Interviewer: What are the two sequences?

Designer: The target is a bacterial GIY-YIG nuclease family protein: MDGGLYLLLLRLDEPEEITVGRLGRFEFPSGYYIYVGRAKRGLYSRAARHRRGSKRPRWHIDYLRERADWVGVEVRFGQDGECELARKVAELPGAEELVPGFGSSDCGCRTHLFYFRKLPWEEM

The starting nanobody, numbered sequentially rather than by an antibody scheme, is: EVQLVESGGGLVQAGGSLRLSCAASGSDSRFYLHRWYRQAPGKQRELVASIFVIGLPFYVDSVKGRFTISRDNAENTLYLQMNSLKPEDTAVYYCWDQPFDDIYADYWGQGTQVTVSS

A model of the two together, with the target as the first chain:
């Protein structure tokens, strides 16, 4: 009842080489990262957990979050279609898919993590 | 502290158009999640549209294809372009802002009335 979809926006200030659980080791360039996720219940609690910088990793995103700064989150209660939302993010200008299989074990999507060198509203 | 002021409401015939504006002041809101809500008489307030910081809009089904949410960051102003208006769109429209770094905080405007006559 209080579940749904969410988009996390994270920022990595310096390039990092990060081991993402059993997916392997990947180079993460500096810039912005959007992660698409779903919570069956407790959407605000899930978002708050992702905001915490230090915690035991449970999901792929936790490995990135340990290194990347929190920028924000959007939540969408009552919605299904996590993979459809991921495809919409993949179609945004500048989106890159650096880590196949990231957060997408339950769907046919290639990844739920998207990298952006810069965002349209920033001159960084 | 963010202050939000809506404008652009009014009376319009069905099929017409209105453009709502929400001017924000009091702090830099470039890193805020922005939404429009509406509340019809005797009903609960409902989400209409939202826009994420990267320009990815979301619309509820009842307004898809008719309404367009947008933001002018230089003017610190959120817009809602409403086309093909129906009597069912009659409501008080509210803008809403949330800081990206605090999902428990939010700011509301005082609302602007939209009335669509048949």
């Amino acid at each position: 009842m209080d579940g749904g979809l969410y988009l996390l926006l994270l920022r990595l200030d310096e390039p990092e080489e990060i081991t993402v659980g059993r997916l392997g080791r990947f180079e993460f360039p500096s810039g912005y990262y959007i992660y698409v996720g779903r919570a069956k219940r407790g959407l605000y609690s899930r978002a708050a957990r992702h905001r915490r910088g230090s915690k035991r990793p449970r999901w792929h995103i936790d490995y990135l979050r340990e290194r990347a700064d929190w920028v924000g989150v959007e939540v969408r209660f009552g919605q299904d279609g996590e993979c459809e939302l991921a495809r919409k993010v993949a179609e945004l200008p500048g989106a890159e898919e650096l880590v196949p299989g990231f957060g997408s074990s339950d769907c046919g999507c290639r990844t739920h993590l998207f990298y952006f060198r810069k965002l349209p509203w920033e001159e960084m | 502290e963010v202050q939000l002021v809506e404008s652009g409401g009014g009376l319009v015939q069905a099929g017409g158009s209105l453009r709502l504006s929400c001017a924000a002041s009091g702090s830099d809101s470039r890193f805020y999640l922005h939404r429009w809500y509406r509340q019809a008489p005797g009903k609960q307030r409902e989400l209409v549209a939202s826009i994420f910081v990267i320009g990815l809009p979301f619309y509820v089904d009842s307004v898809k294809g008719r309404f367009t949410i947008s933001r002018d960051n230089a003017e610190n102003t959120l817009y809602l372009q409403m086309n093909s208006l129906k009597p069912e769109d009659t409501a008080v429209y509210y803008c809403w802002d949330q800081p990206f770094d605090d999902i428990y905080a939010d700011y509301w405007g005082q609302g602007t009335q939209v009335t669509v006559s048949s």

Interviewer: Where is the site?

Designer: It covers target strand residues including L7, L9 and V71 through R76, helix residues including Y44, R51, L85 and K88, and loop residues including L92, L119 and W121. All structures and binding effects here are computed, not measured. The starting nanobody has no reliable modelled placement.

Interviewer: What does L33Q do in the binder's CDR1?

Designer: Predicted affinity increases greatly, and this mutant becomes the current lead. The nanobody now has a defined position, with Q33 against the target's E74 and hydrogen-bonded to the backbone of its V73. An amide can bond to an exposed strand as leucine's side chain cannot, which probably helps anchor it.

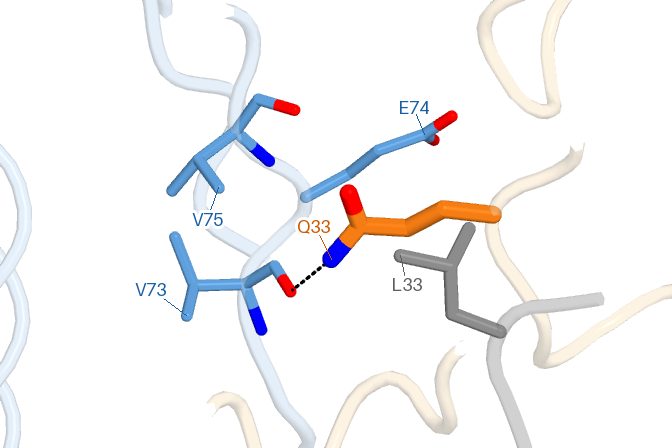
L33Q beside target V73, E74 and V75, with the old side chain gray, the new one orange and target residues blue. Each close-up shows one of several predicted models, with close polar atoms joined by dashes; the discussion ignores those that don't recur across predictions.

Interviewer: And L56F with F58I, in CDR2?

Designer: The pair is predicted to be very damaging. L56 lies against the target's E84, L85 and K88, and F58 against its R76, but the mutant cannot be placed reliably. Either change of shape could be responsible.

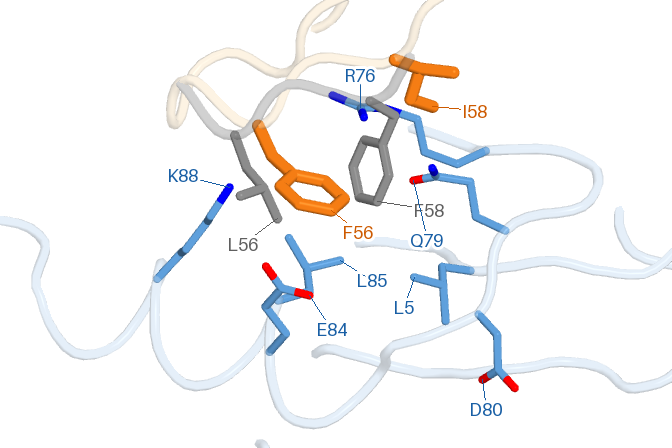
L56F and F58I near target R76, E84, L85 and K88.

Interviewer: What about I54M with F58D?

Designer: Predicted affinity decreases sharply. I54 nestles among the target's L7, L85, K88, V89, L92 and W121. Methionine keeps only L92 and W121 of these, reaching instead toward I34 and P120. D58 forms a salt bridge with target R76 and a hydrogen bond to Q79, but these apparently cannot offset the disturbed hydrophobic contacts.

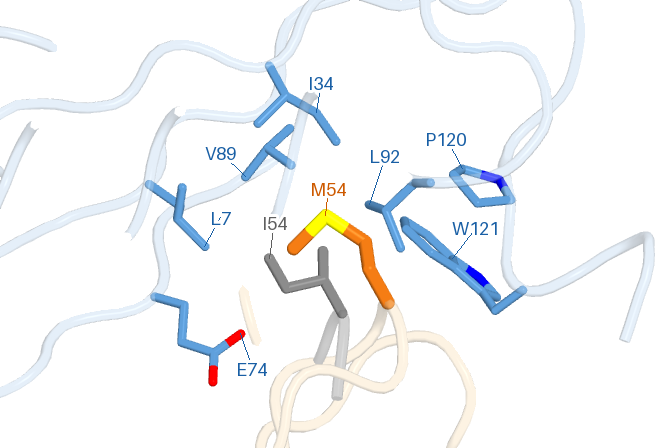
I54M among target L7, I34, V89, L92, P120 and W121.

Interviewer: How does V53Y fare with Q98E, in CDR3?

Designer: Together they are predicted to be highly damaging, leaving no dependable pose. V53 sits against the target's E74 and W121, its backbone bonded to E74, while Q98 only grazes Y44. Tyrosine may be too bulky there, though the added charge could also matter.

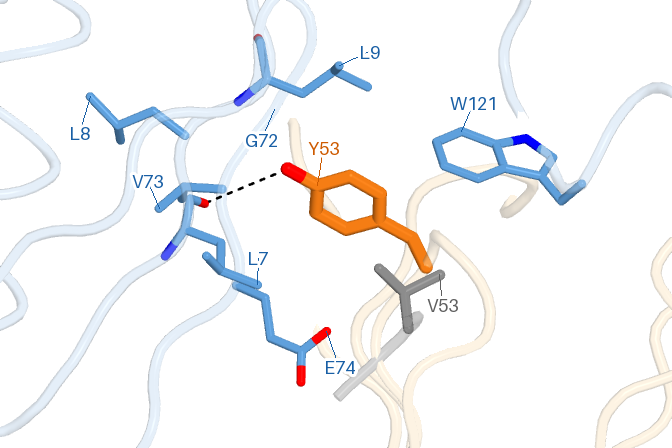
V53Y near target L7, E74 and W121.

Interviewer: What happens with F52M and D101R?

Designer: Predicted affinity increases, and both substitutions enter the current lead. M52 keeps phenylalanine's contacts with the target's L7, E74 and L85, but leaves R76. D101 only skims the target, whereas R101 bonds through its backbone to R51 and W70, despite the nearby positive charge of R51. Neither substitution can be credited alone.

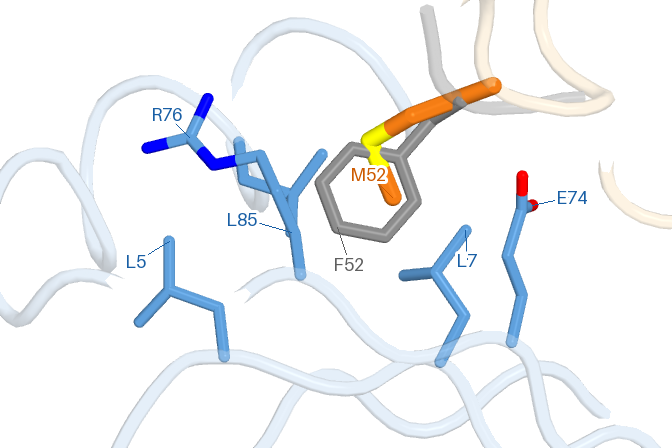
F52M beside target L7, E74, R76 and L85.

Interviewer: And D102S, in CDR3?

Designer: It is predicted to be damaging. Aspartate brushes the target's R51, while serine makes no lasting contact. A weak charge attraction may be lost.

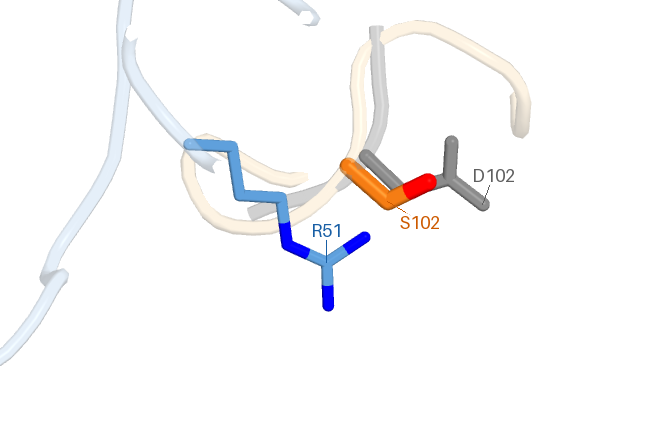
D102S near target R51.

Interviewer: What does F31N do in CDR1?

Designer: Predicted affinity decreases steeply. F31 covers the target's L9, V71 and L119, whereas asparagine just reaches W121. The binder's R30 also loses its hold on W121 and E122. A small polar group seems a poor cover for this greasy patch.

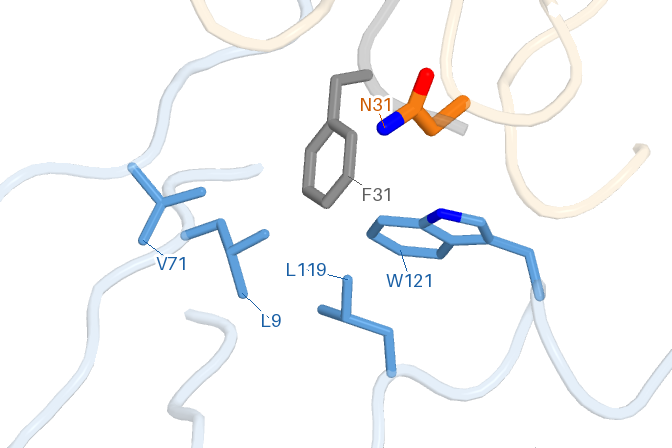
F31N among target L9, V71, L119 and W121.

Interviewer: What about R35L?

Designer: This substitution is predicted to be very damaging. Arginine's faint contact with target V75 disappears, as do the binder's R101 backbone bonds to R51 and W70. So little direct contact hardly explains the size of the loss; R35 may support the binder's loops.

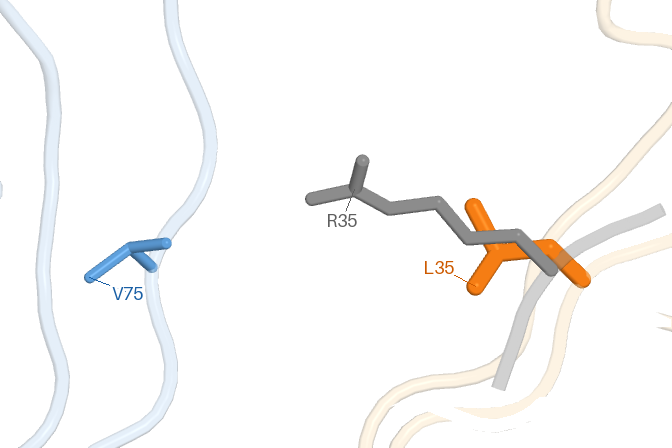
R35L near target V75.

Interviewer: Back at position 102, how does D102M fare?

Designer: Predicted affinity decreases. Like serine, methionine gives up the light contact with target R51, and the binder's R101 loses its bond to that residue too. A longer, hydrophobic side chain finds no partner here.

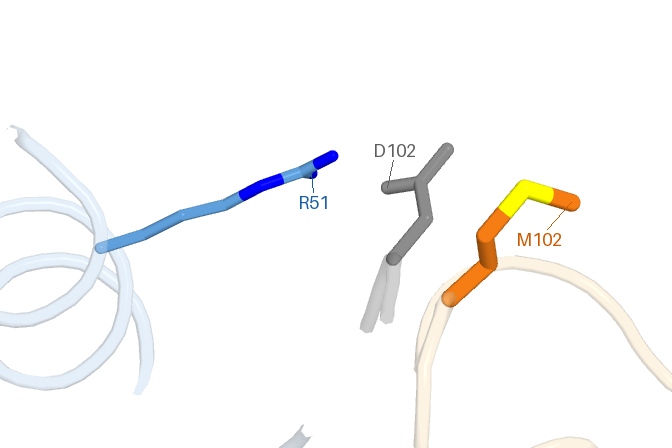
D102M near target R51.

Interviewer: And F100D?

Designer: A large decrease in affinity is predicted. F100 lies along the target's G72, V73 and E74, pairing backbone to backbone with V73. Aspartate loses that pairing and only skims W70 through G72. A negative charge near target E74 is probably unwelcome, as is the loss of nonpolar surface.

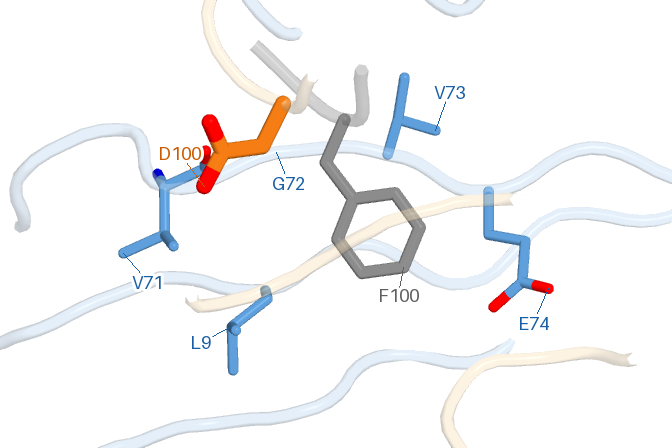
F100D beside target L9 and V71 through E74.

Interviewer: What follows from M52K with R101N?

Designer: The combination is predicted to be severely damaging, and no trustworthy pose remains. M52 touches the target's L7, E74 and L85, and R101 bonds to R51 and W70. Placing lysine's charge between leucines could be costly, but the two effects cannot be separated.

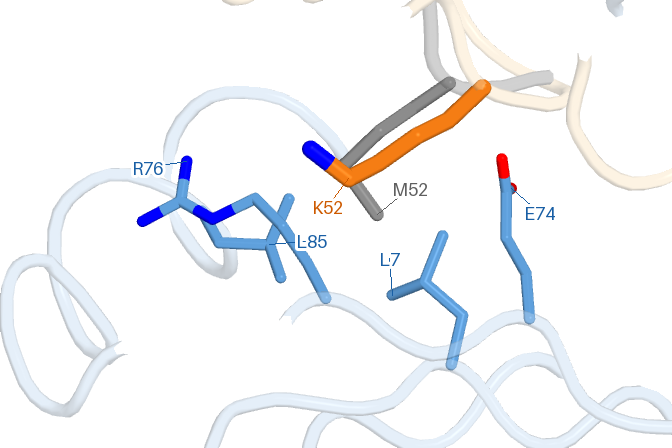
M52K overlaid on the lead's pose, near target L7, E74, R76 and L85.

Interviewer: How about I54V, F100I and D102N together?

Designer: They are predicted to be advantageous, and all three join the current lead. V54 retains the target's L7, L92 and W121. I100 keeps the strand contacts and V73 pairing and adds L9, while N102 has no stable partner. The binder's R101 loses its backbone bonds, but S50 gains a hydrogen bond to target R76, M52 touches R76, and I103 bonds through its backbone to Y44. The gain may come from this overall reseating.

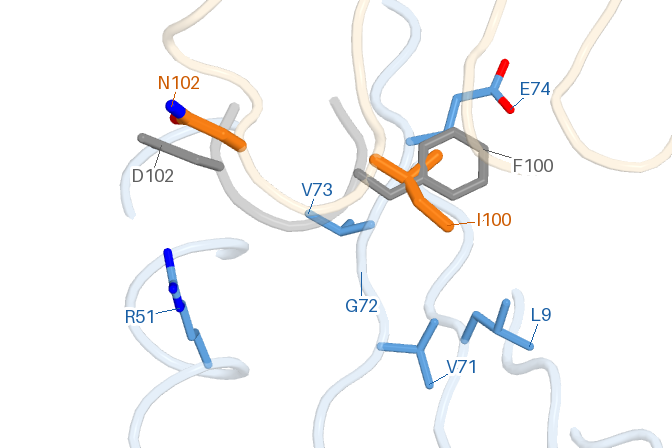
F100I and D102N near target L9, R51 and V71 through E74.

Interviewer: What do M52Y, I100T and R101E do?

Designer: Predicted affinity decreases greatly. Y52 hydrogen-bonds to target R76 but leaves L85, and the binder's S50 loses its R76 bond. T100 keeps the backbone pairing but loses its nonpolar contacts with L9 and V73. E101 gains a backbone bond to R51. The new polar contacts seem not to repay the lost hydrophobic ones.

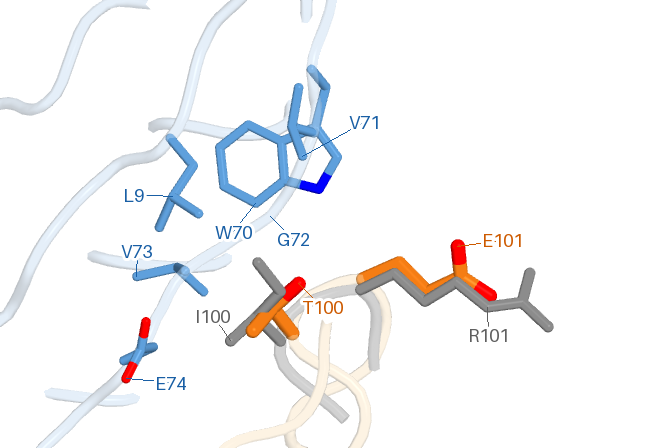
I100T and R101E near target L9 and W70 through E74.

Interviewer: And V54N, F58Y and Y104I?

Designer: This mutant's predicted affinity decreases sharply, and its placement becomes uncertain. In the lead, V54 meets the target's L7, L92 and W121, F58 meets R76, and Y104 meets Y44. Asparagine in a hydrophobic cluster is a plausible cause, but the other substitutions may contribute.

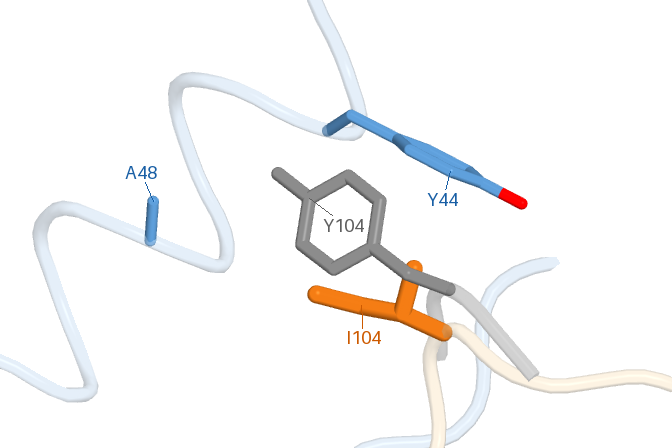
Y104I overlaid on the lead's pose, near target Y44 and A48.

Interviewer: What if Q33L, V54I and I100F restore the original residues?

Designer: That is predicted to be highly damaging. L33 still touches target E74 but lacks glutamine's strand hydrogen bond, which in the current lead goes to V75. I54 keeps only L92, and F100 shifts to V71, losing the V73 pairing. Since I54 and F100 both sit well in earlier leads, I suspect the loss of Q33.

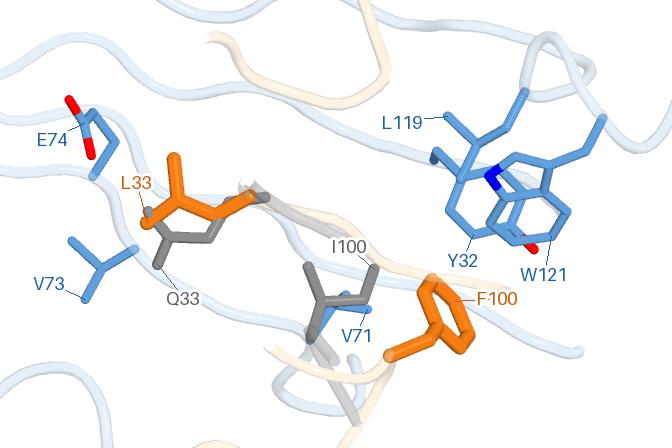
I100F and Q33L near target V71, V73 and E74, with the lead overlaid on the mutant's pose.

Interviewer: How does F31N fare alongside D106G?

Designer: Predicted affinity decreases. N31 trades phenylalanine's contacts with the target's V71 and L119 for a hydrogen bond to W121. Neither residue at 106 engages the target consistently, so the exposed hydrophobic patch is the likelier cause.

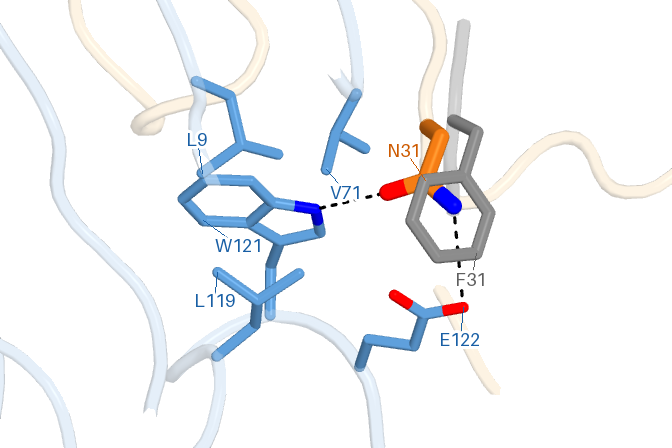
F31N near target V71, L119 and W121.

Interviewer: What about Q33P?

Designer: Proline is predicted to be very damaging. The contact with target E74 and the bond to V75 both vanish, and the binder's R30 and F31 lose their contacts with W121, V71 and L119. Proline cannot donate a hydrogen bond and may also distort CDR1.

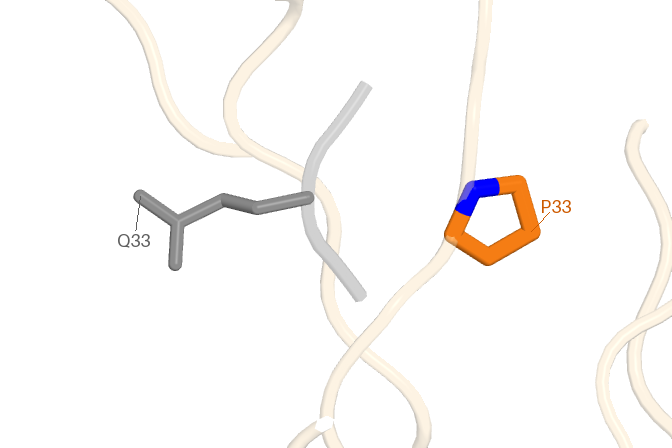
Q33P, with the lead overlaid on the mutant's pose.

Interviewer: And F58D on its own?

Designer: It is predicted to be tolerated, with about the same affinity, and is not carried forward. The ring's contact with target R76 dwindles to a light touch, while the binder's L56 gains L92 and I103 gains V75. This points toward I54M as the trouble in the earlier pair, although the background differs.

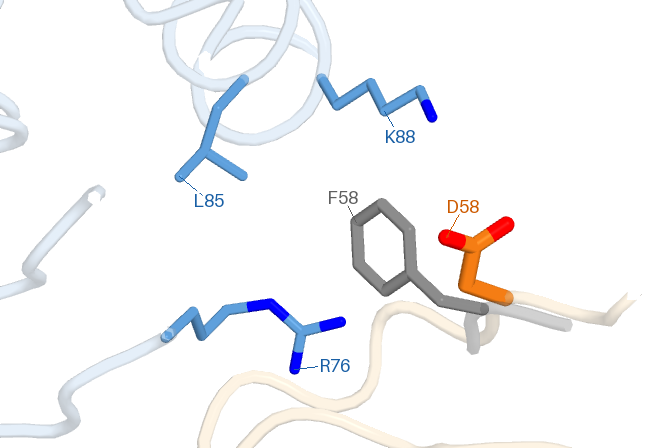
F58D near target R76, L85 and K88.

Interviewer: Which design comes out best?

Designer: The one carrying L33Q, F52M, I54V, F100I, D101R and D102N, with a confidently modelled interface and far higher predicted affinity than the start: EVQLVESGGGLVQAGGSLRLSCAASGSDSRFYQHRWYRQAPGKQRELVASIMVVGLPFYVDSVKGRFTISRDNAENTLYLQMNSLKPEDTAVYYCWDQPIRNIYADYWGQGTQVTVSS

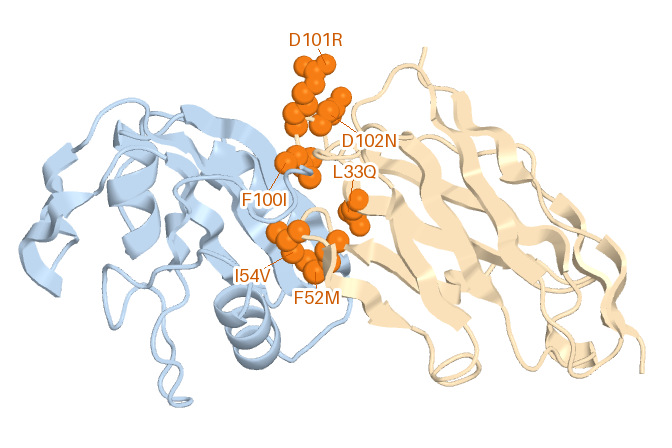
The whole final complex, target pale blue and binder pale orange, with side chains that differ from the start as orange spheres.

Interviewer: What does this target want from a binder?

Designer: The predictions favor hydrogen bonds along the target's V73 to V75 strand, surrounded by hydrophobic contacts. On the binder, that means glutamine at 33, backbone bonds from 53 and 100, and a nonpolar side chain such as isoleucine at 100. They favor phenylalanine at 31 over target V71 and L119, methionine at 52 against L7 and L85, and a branched aliphatic residue at 54 among L7, L92 and W121. The binder's I103 and Y104 cover target Y44, and its R35 is worth keeping despite little direct contact.

Position 58 appears more forgiving. The predictions disfavor leucine or proline at 33, serine or methionine in place of D102, and polar or charged replacements at 31 and 100, and probably at 52 and 54, even when these bring a new hydrogen bond.